# Fitting a minibinder to the loops of an Obg domain

How does a small helical protein grip a surface made mostly of loops? This site on the Obg domain of the GTPase Obg, from Ureaplasma parvum serovar 3, interleaves leucines with glutamates and glycines. A binder has to cover the greasy side chains while leaving the nearby charges and backbone groups with either water or a polar partner.

The target sequence: MAFIDKCKIVLIAGNGGDGIVSWRRETHVPEGGPAGGNGGNGGSIWFVGNHNETSLEFLKYKKIIRAKHGEKGDIKNQHGANAEDVFINVPLGTVVYNPITNEILADINIDQQKYLVAQGGLGGHGNTHFKSPFNKAPNLYELGELGENVEVLLELKTI

The starting minibinder, 63 residues long: MRYKKYAKRLKEILSQIKYPKEQLMILLESHKKRLERRRLTEEERKEVDEVFDDLYKLVEESQ

Folding the sequences together gives this model.
Amino acid sequence: MAFIDKCKIVLIAGNGGDGIVSWRRETHVPEGGPAGGNGGNGGSIWFVGNHNETSLEFLKYKKIIRAKHGEKGDIKNQHGANAEDVFINVPLGTVVYNPITNEILADINIDQQKYLVAQGGLGGHGNTHFKSPFNKAPNLYELGELGENVEVLLELKTI
Amino acid sequence: MRYKKYAKRLKEILSQIKYPKEQLMILLESHKKRLERRRLTEEERKEVDEVFDDLYKLVEESQ
Repeated sequence: MAFIDKCKIVLIAGNGGDGIVSWRRETHVPEGGPAGGNGGNGGSIWFVGNHNETSLEFLKYKKIIRAKHGEKGDIKNQHGANAEDVFINVPLGTVVYNPITNEILADINIDQQKYLVAQGGLGGHGNTHFKSPFNKAPNLYELGELGENVEVLLELKTI
Repeated sequence: MRYKKYAKRLKEILSQIKYPKEQLMILLESHKKRLERRRLTEEERKEVDEVFDDLYKLVEESQ
């Protein structure tokens, strides 16, 4: 059985955006309630089986694919924008391996079959999230999560 | 070392706020739990544990 194509590639999903600390400003109220919004989610990276794809050649020279980060939260409790996911078409018959362990991670053999290869990070909570009876004016916020950073080996098999 | 840079950012947040130790521990635990829900390799999990143990010690010793 001959193998036509293989390549190693690094996939870097986007980080989530940070939450923020913000306050409502009202006349004669020194500190209105919290108003910091959550950050948006980072973009994930997917492989998608596509019957029109015939080789992995387009990936051999890229080496690294990155998704965009989610945006930071905003004032007035506005959620930061989510980043778009990245979809990479691969030929049917593509197998995804962990390049260190040689474990098979996915076998992509159905048209439109999706495999999440690198998950984007969740956005962080703004200070509005931390409001409670014990802390009505929180100045806490969460960082956005780191996106996954994954290296895989792709191999196209023919029978 | 991605998680060391992440921990450094979190350390900066902790130094800027004046909250009781218990609330800072809750914040740290929240961040750690969100990371642990992801698909971490054994090496990444060890790194996450190590950097958060350092952060927990920092908060314990700050008061």

All the effects described here are computed from predicted structures, judged at the interface, and neither structures nor outcomes are measured. Each variant is built on the best design so far, called the parent, and compared with it.

At the start, the binder's first helix lies along target Y141, L143 and L146, and the following loop reaches target L140. The second helix meets target F130 and E142, and the loop after it sets arginines against target E145 and E148.

## The face of the second helix

The first variant combines M25R, L27I and V51A. Binder L27 rests on target F130, while M25 and V51 have no consistent partner on the target. The set is predicted to be neutral, and the parent stays. I27 now leans on target L140, and the other two positions remain out of contact. Trading one hydrophobic neighbor for another may be an even exchange.

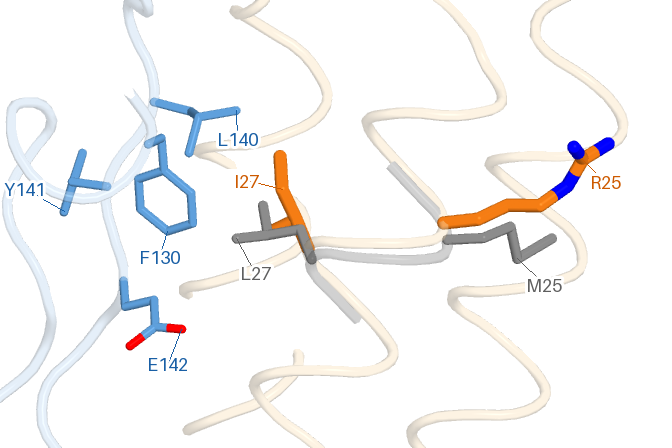
Binder changes L27I and M25R with target F130, L140, Y141 and E142, showing old side chains in gray, new ones in orange and target residues in blue. Throughout, dashed lines are the polar contacts of just the one model drawn; the text follows the consensus of the predictions, so the two can differ.

H31Y replaces a binder histidine that lies against target E142 and hydrogen-bonds to the backbone of target L143. The change is predicted to be tolerated, with no gain, and is not kept. Tyrosine preserves both interactions, which suggests that one polar ring can stand in for another.

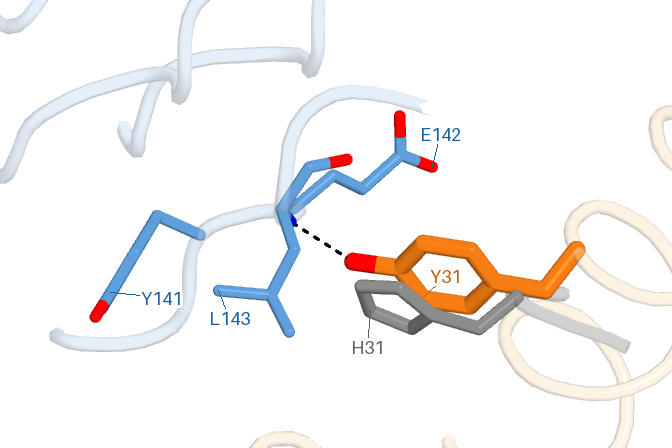
Binder H31Y beside target Y141, E142 and L143.

## Around the target's E145 to N149 stretch

Near the binder's N terminus, R2H alters an arginine that touches target L146 and N149 and donates a hydrogen bond to the G147 backbone. The predicted effect is neutral, so R2 stays. Histidine only grazes L146 and N149 and lacks the hydrogen bond. Either the arginine's contacts are worth little or small shifts elsewhere make up for them.

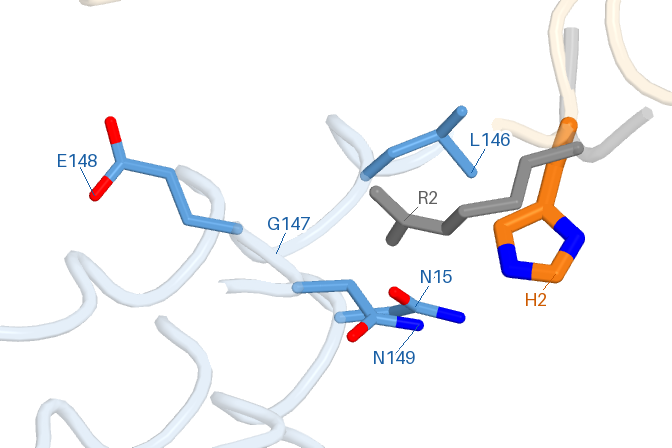
Binder R2H with target N15 and L146 through N149.

R39V, in the loop after the second helix, replaces an arginine that forms a salt bridge with target E148. It is predicted to weaken binding slightly and is dropped. The variant cannot be placed reliably on the target, so the missing charge pair is only a plausible explanation.

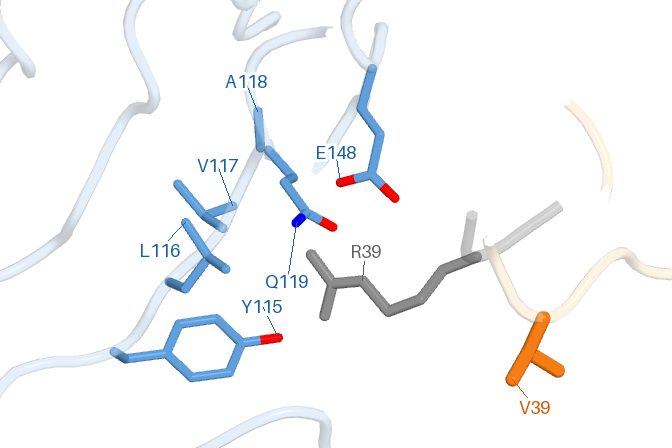
Binder R39V with target Y115, V117, Q119 and E148.

Next door, R38F replaces an arginine that pairs with target E145 and hydrogen-bonds to the backbones of target Q119 and G120. This is predicted to be slightly beneficial, and the variant becomes the parent. F38 lies across target Q119, E145, G147 and E148, while binder R37 takes up a salt bridge with E145 and binder L35 reaches target L146. The ring probably adds useful surface coverage while its neighbor looks after the charge.

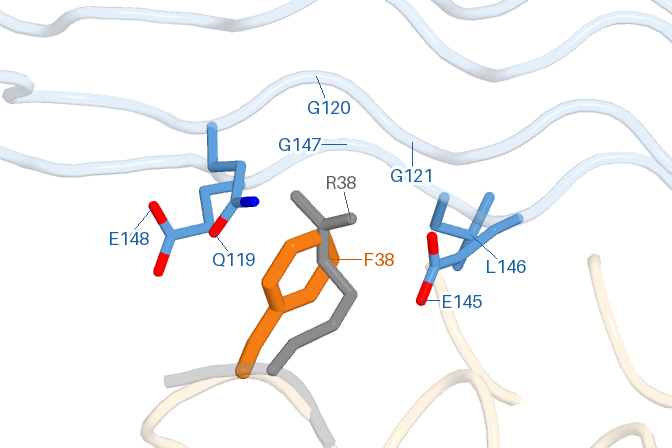
Binder R38F among target Q119, G120, E145, G147 and E148.

## The helices opposite target E142, L143 and E145

H31L puts a branched hydrocarbon in place of the binder histidine, which still contacts target E142 and the L143 backbone. The change is predicted to be severely damaging, and H31 is retained. No dependable binding geometry emerges. Since tyrosine is tolerated here, the position may need a flat ring or some polarity beside the glutamate, and leucine offers neither.

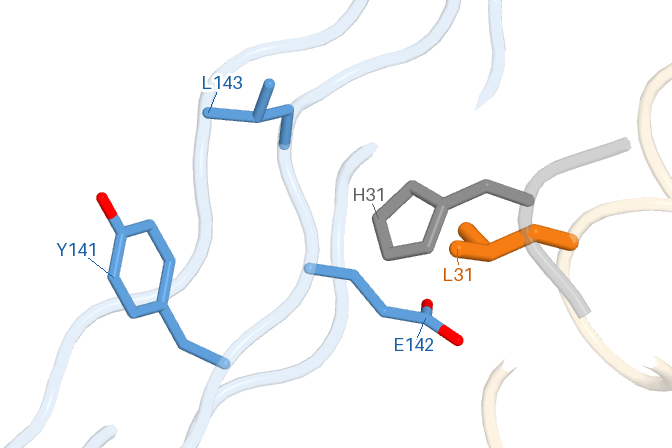
Binder H31L beside target Y141, E142 and L143.

R37H changes the binder arginine that now pairs with target E145, touches L122 and hydrogen-bonds to the G120 backbone. It is predicted to destabilize the complex and is discarded. The new contacts are too uncertain to read, but a shorter, mostly uncharged histidine is likely a poor substitute in that salt bridge.

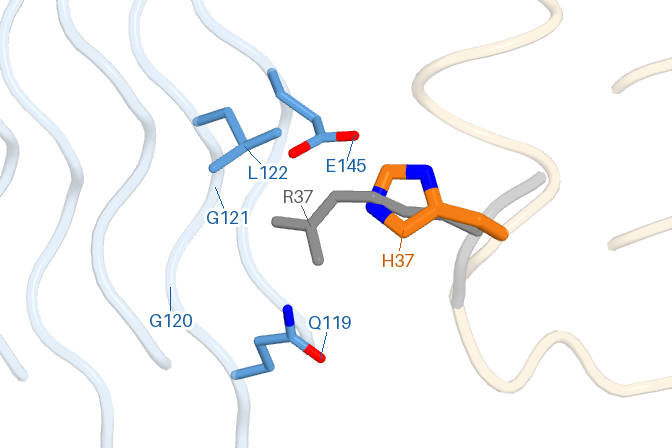
Binder R37H with target Q119, G120, L122 and E145.

On the first helix, R9I replaces an arginine that forms a salt bridge with target D18 and rests on target L143. The variant is predicted to be neutral, leaving the parent in place. Isoleucine keeps the L143 contact without the charge pair. Binder Y6 and L10 lose contacts while Y19 gains some, so the salt bridge may be dispensable or its loss offset.

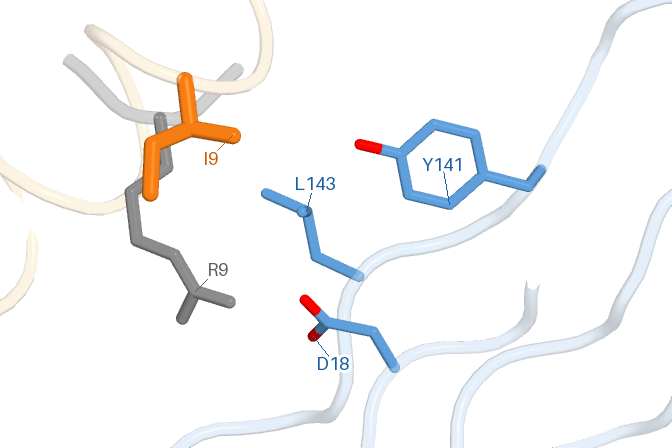
Binder R9I with target D18, Y141 and L143.

## The binder's loops and their neighboring helices

I17V trims one carbon from a residue in the binder's first loop that sits against target N139. The change is predicted to improve binding and is carried forward. Valine only brushes N139, and in the other loop binder F38 adds a contact with target L146. These small differences do not clearly explain the gain.

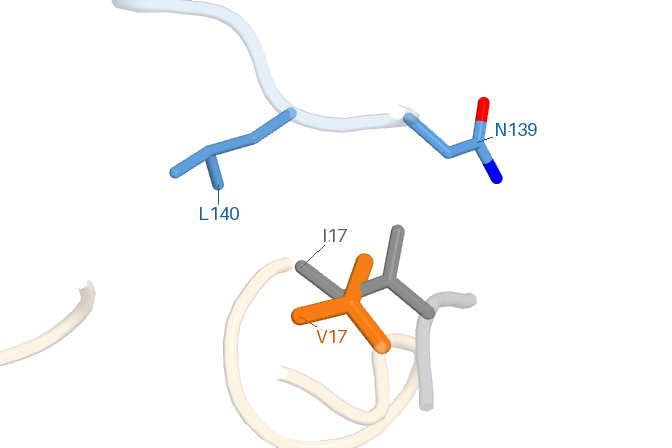
Binder I17V beside target N139 and L140.

Another variant combines L35V, F38Q and K57E. In the parent, L35 skims target E145 and L146, F38 covers target Q119 and L146 through E148, and K57 makes no lasting contact. Together the changes are predicted to be tolerated but no better, and none is kept. V35 falls out of contact and E57 stays clear, while Q38 touches target E148 and hydrogen-bonds to the L146 backbone. Position 38 apparently need not be aromatic, perhaps because a backbone hydrogen bond can replace some packing.

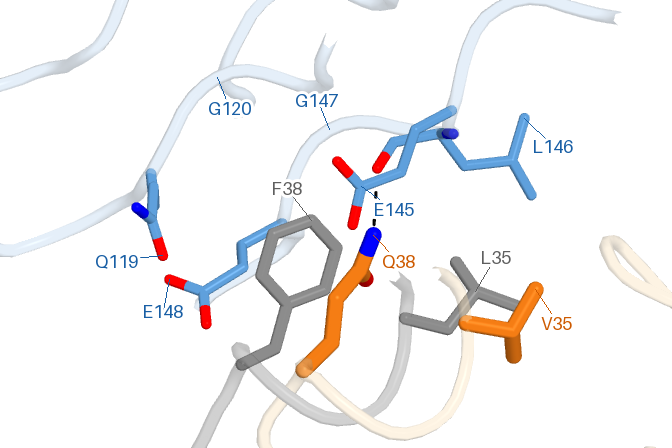
Binder F38Q and L35V with target Q119 and E145 through E148.

K18D, L27I and H31Y come next, as a group. Binder K18 has no regular partner, L27 touches target L140 and E142, and H31 contacts target E142 and the L143 backbone. The combination is predicted to be advantageous, and all three changes enter the parent. The backbone of binder D18 hydrogen-bonds to target N135 and N139, I27 settles on target F130, and Y31 stays against E142 without the bond to L143. Binder R39 also reaches target L105.

Because L27I and H31Y appear earlier in neutral variants, it is tempting to credit K18D, which might favor a loop shape that presents its backbone to the asparagines. But it is never tested alone and the parent has since changed, so the gain belongs to the group.

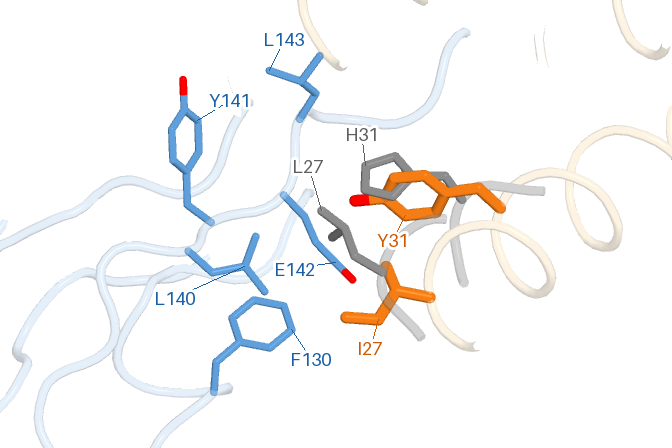
Binder L27I and H31Y with target F130 and L140 through L143.

The next variant carries Q16E, M25R and F38R. Binder Q16 hydrogen-bonds through its backbone to target N139, M25 is out of contact, and F38 lies on target Q119, G147 and E148. This set is predicted to impair binding greatly, and the parent stands. E16 keeps the backbone bond, R25 finds no partner, and R38 returns to target E145 and the Q119 backbone. Meanwhile, binder D18 loses its bond to N139 and binder Y19 its packing against target F130.

A second acidic residue near binder D18 could unsettle the first loop, and arginine at 38 leaves target G147 and E148 without the ring's cover. Either may contribute, but the changes cannot be separated.

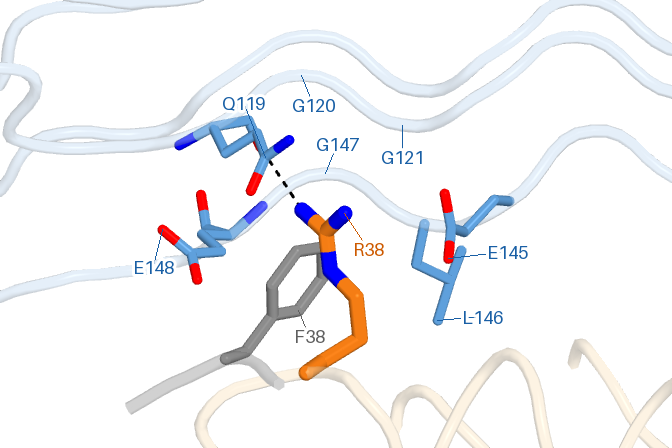
Binder F38R among target Q119, G120, E145, G147 and E148.

## The first helix at target L143, and the flanking contacts

L10Y, V17Y and R37I alter three parts of the interface at once. Binder L10 rests on target L143, V17 touches target N139 and L140, and R37 bonds to target Q119 and pairs with E145. The result is predicted to be strongly deleterious and is not adopted. There is no trustworthy model of this complex. Crowding by the tyrosines and loss of the salt bridge are both reasonable suspects, the latter in line with R37H.

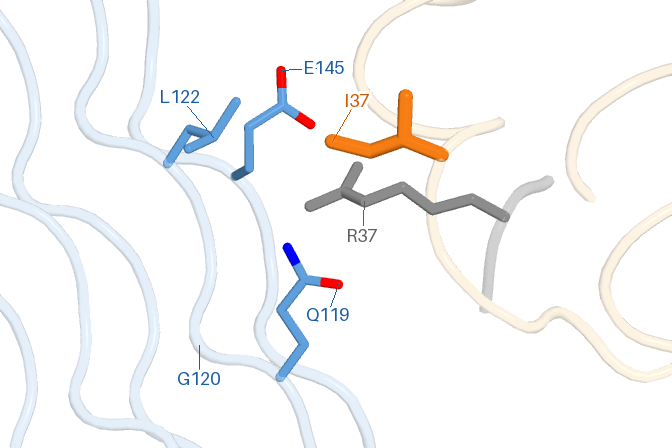
Binder R37I with target Q119, G120, L122 and E145.

L10D, on its own, swaps the binder leucine that touches target L143 for an aspartate. It is predicted to destabilize the complex severely, so L10 remains. The binder's position becomes uncertain, but a likely cause is the cost of putting a charge where two hydrocarbon side chains meet. Aspartate is also a poor helix former and may disturb the binder's own fold.

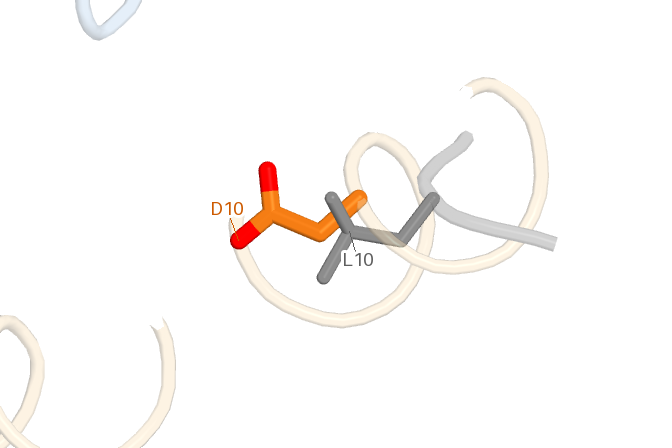
Binder L10D, with the old binder overlaid on the new pose and no target residue near enough to be drawn.

## What this surface asks of a binder

The best design carries I17V, K18D, L27I, H31Y and R38F. It is predicted to bind far better than the starting design, and its interface is modelled with moderate confidence.

Its sequence: MRYKKYAKRLKEILSQVDYPKEQLMIILESYKKRLERFRLTEEERKEVDEVFDDLYKLVEESQ

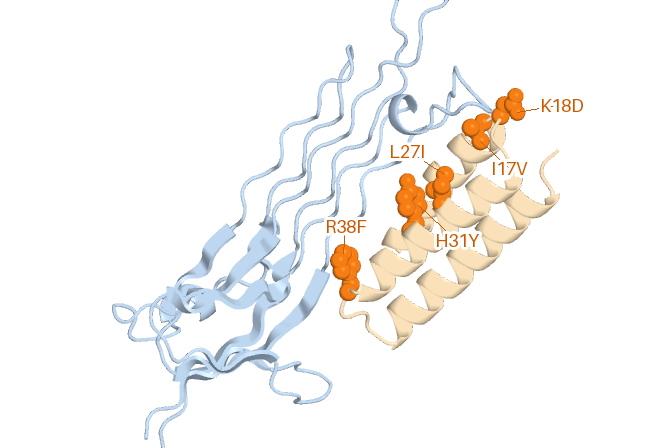
The whole final complex, with the target in pale blue, the binder in pale orange and side chains that differ from the start as orange spheres.

The predictions favor a hydrophobic stripe on the first helix, where binder Y3, Y6, L10 and I13 cover target L146, L143 and Y141. In the first loop they favor the smaller valine over isoleucine at 17, a backbone at 16 and 18 that can bond to target N139 and N135, and Y19 against target F130, P138 and L140. Binder D18, I27 and Y31 are supported as a set.

Along the second helix and the loop beyond it, the favored pattern is an aliphatic residue at 27, a polar ring at 31 against target E142, and an arginine at 37 to pair with target E145. Position 38 does well with an uncharged side chain lying toward target E148, either phenylalanine or, in one combination, glutamine. Arginine is mildly preferred to valine at 39, while the arginines at 2 and 9 appear replaceable, so a modelled salt bridge or hydrogen bond does not by itself make a residue important.

The predictions argue against aspartate at binder position 10, leucine at 31 and histidine at 37. They also disfavor two combinations whose members cannot be blamed individually: Q16E with M25R and F38R, and tyrosines at 10 and 17 with isoleucine at 37.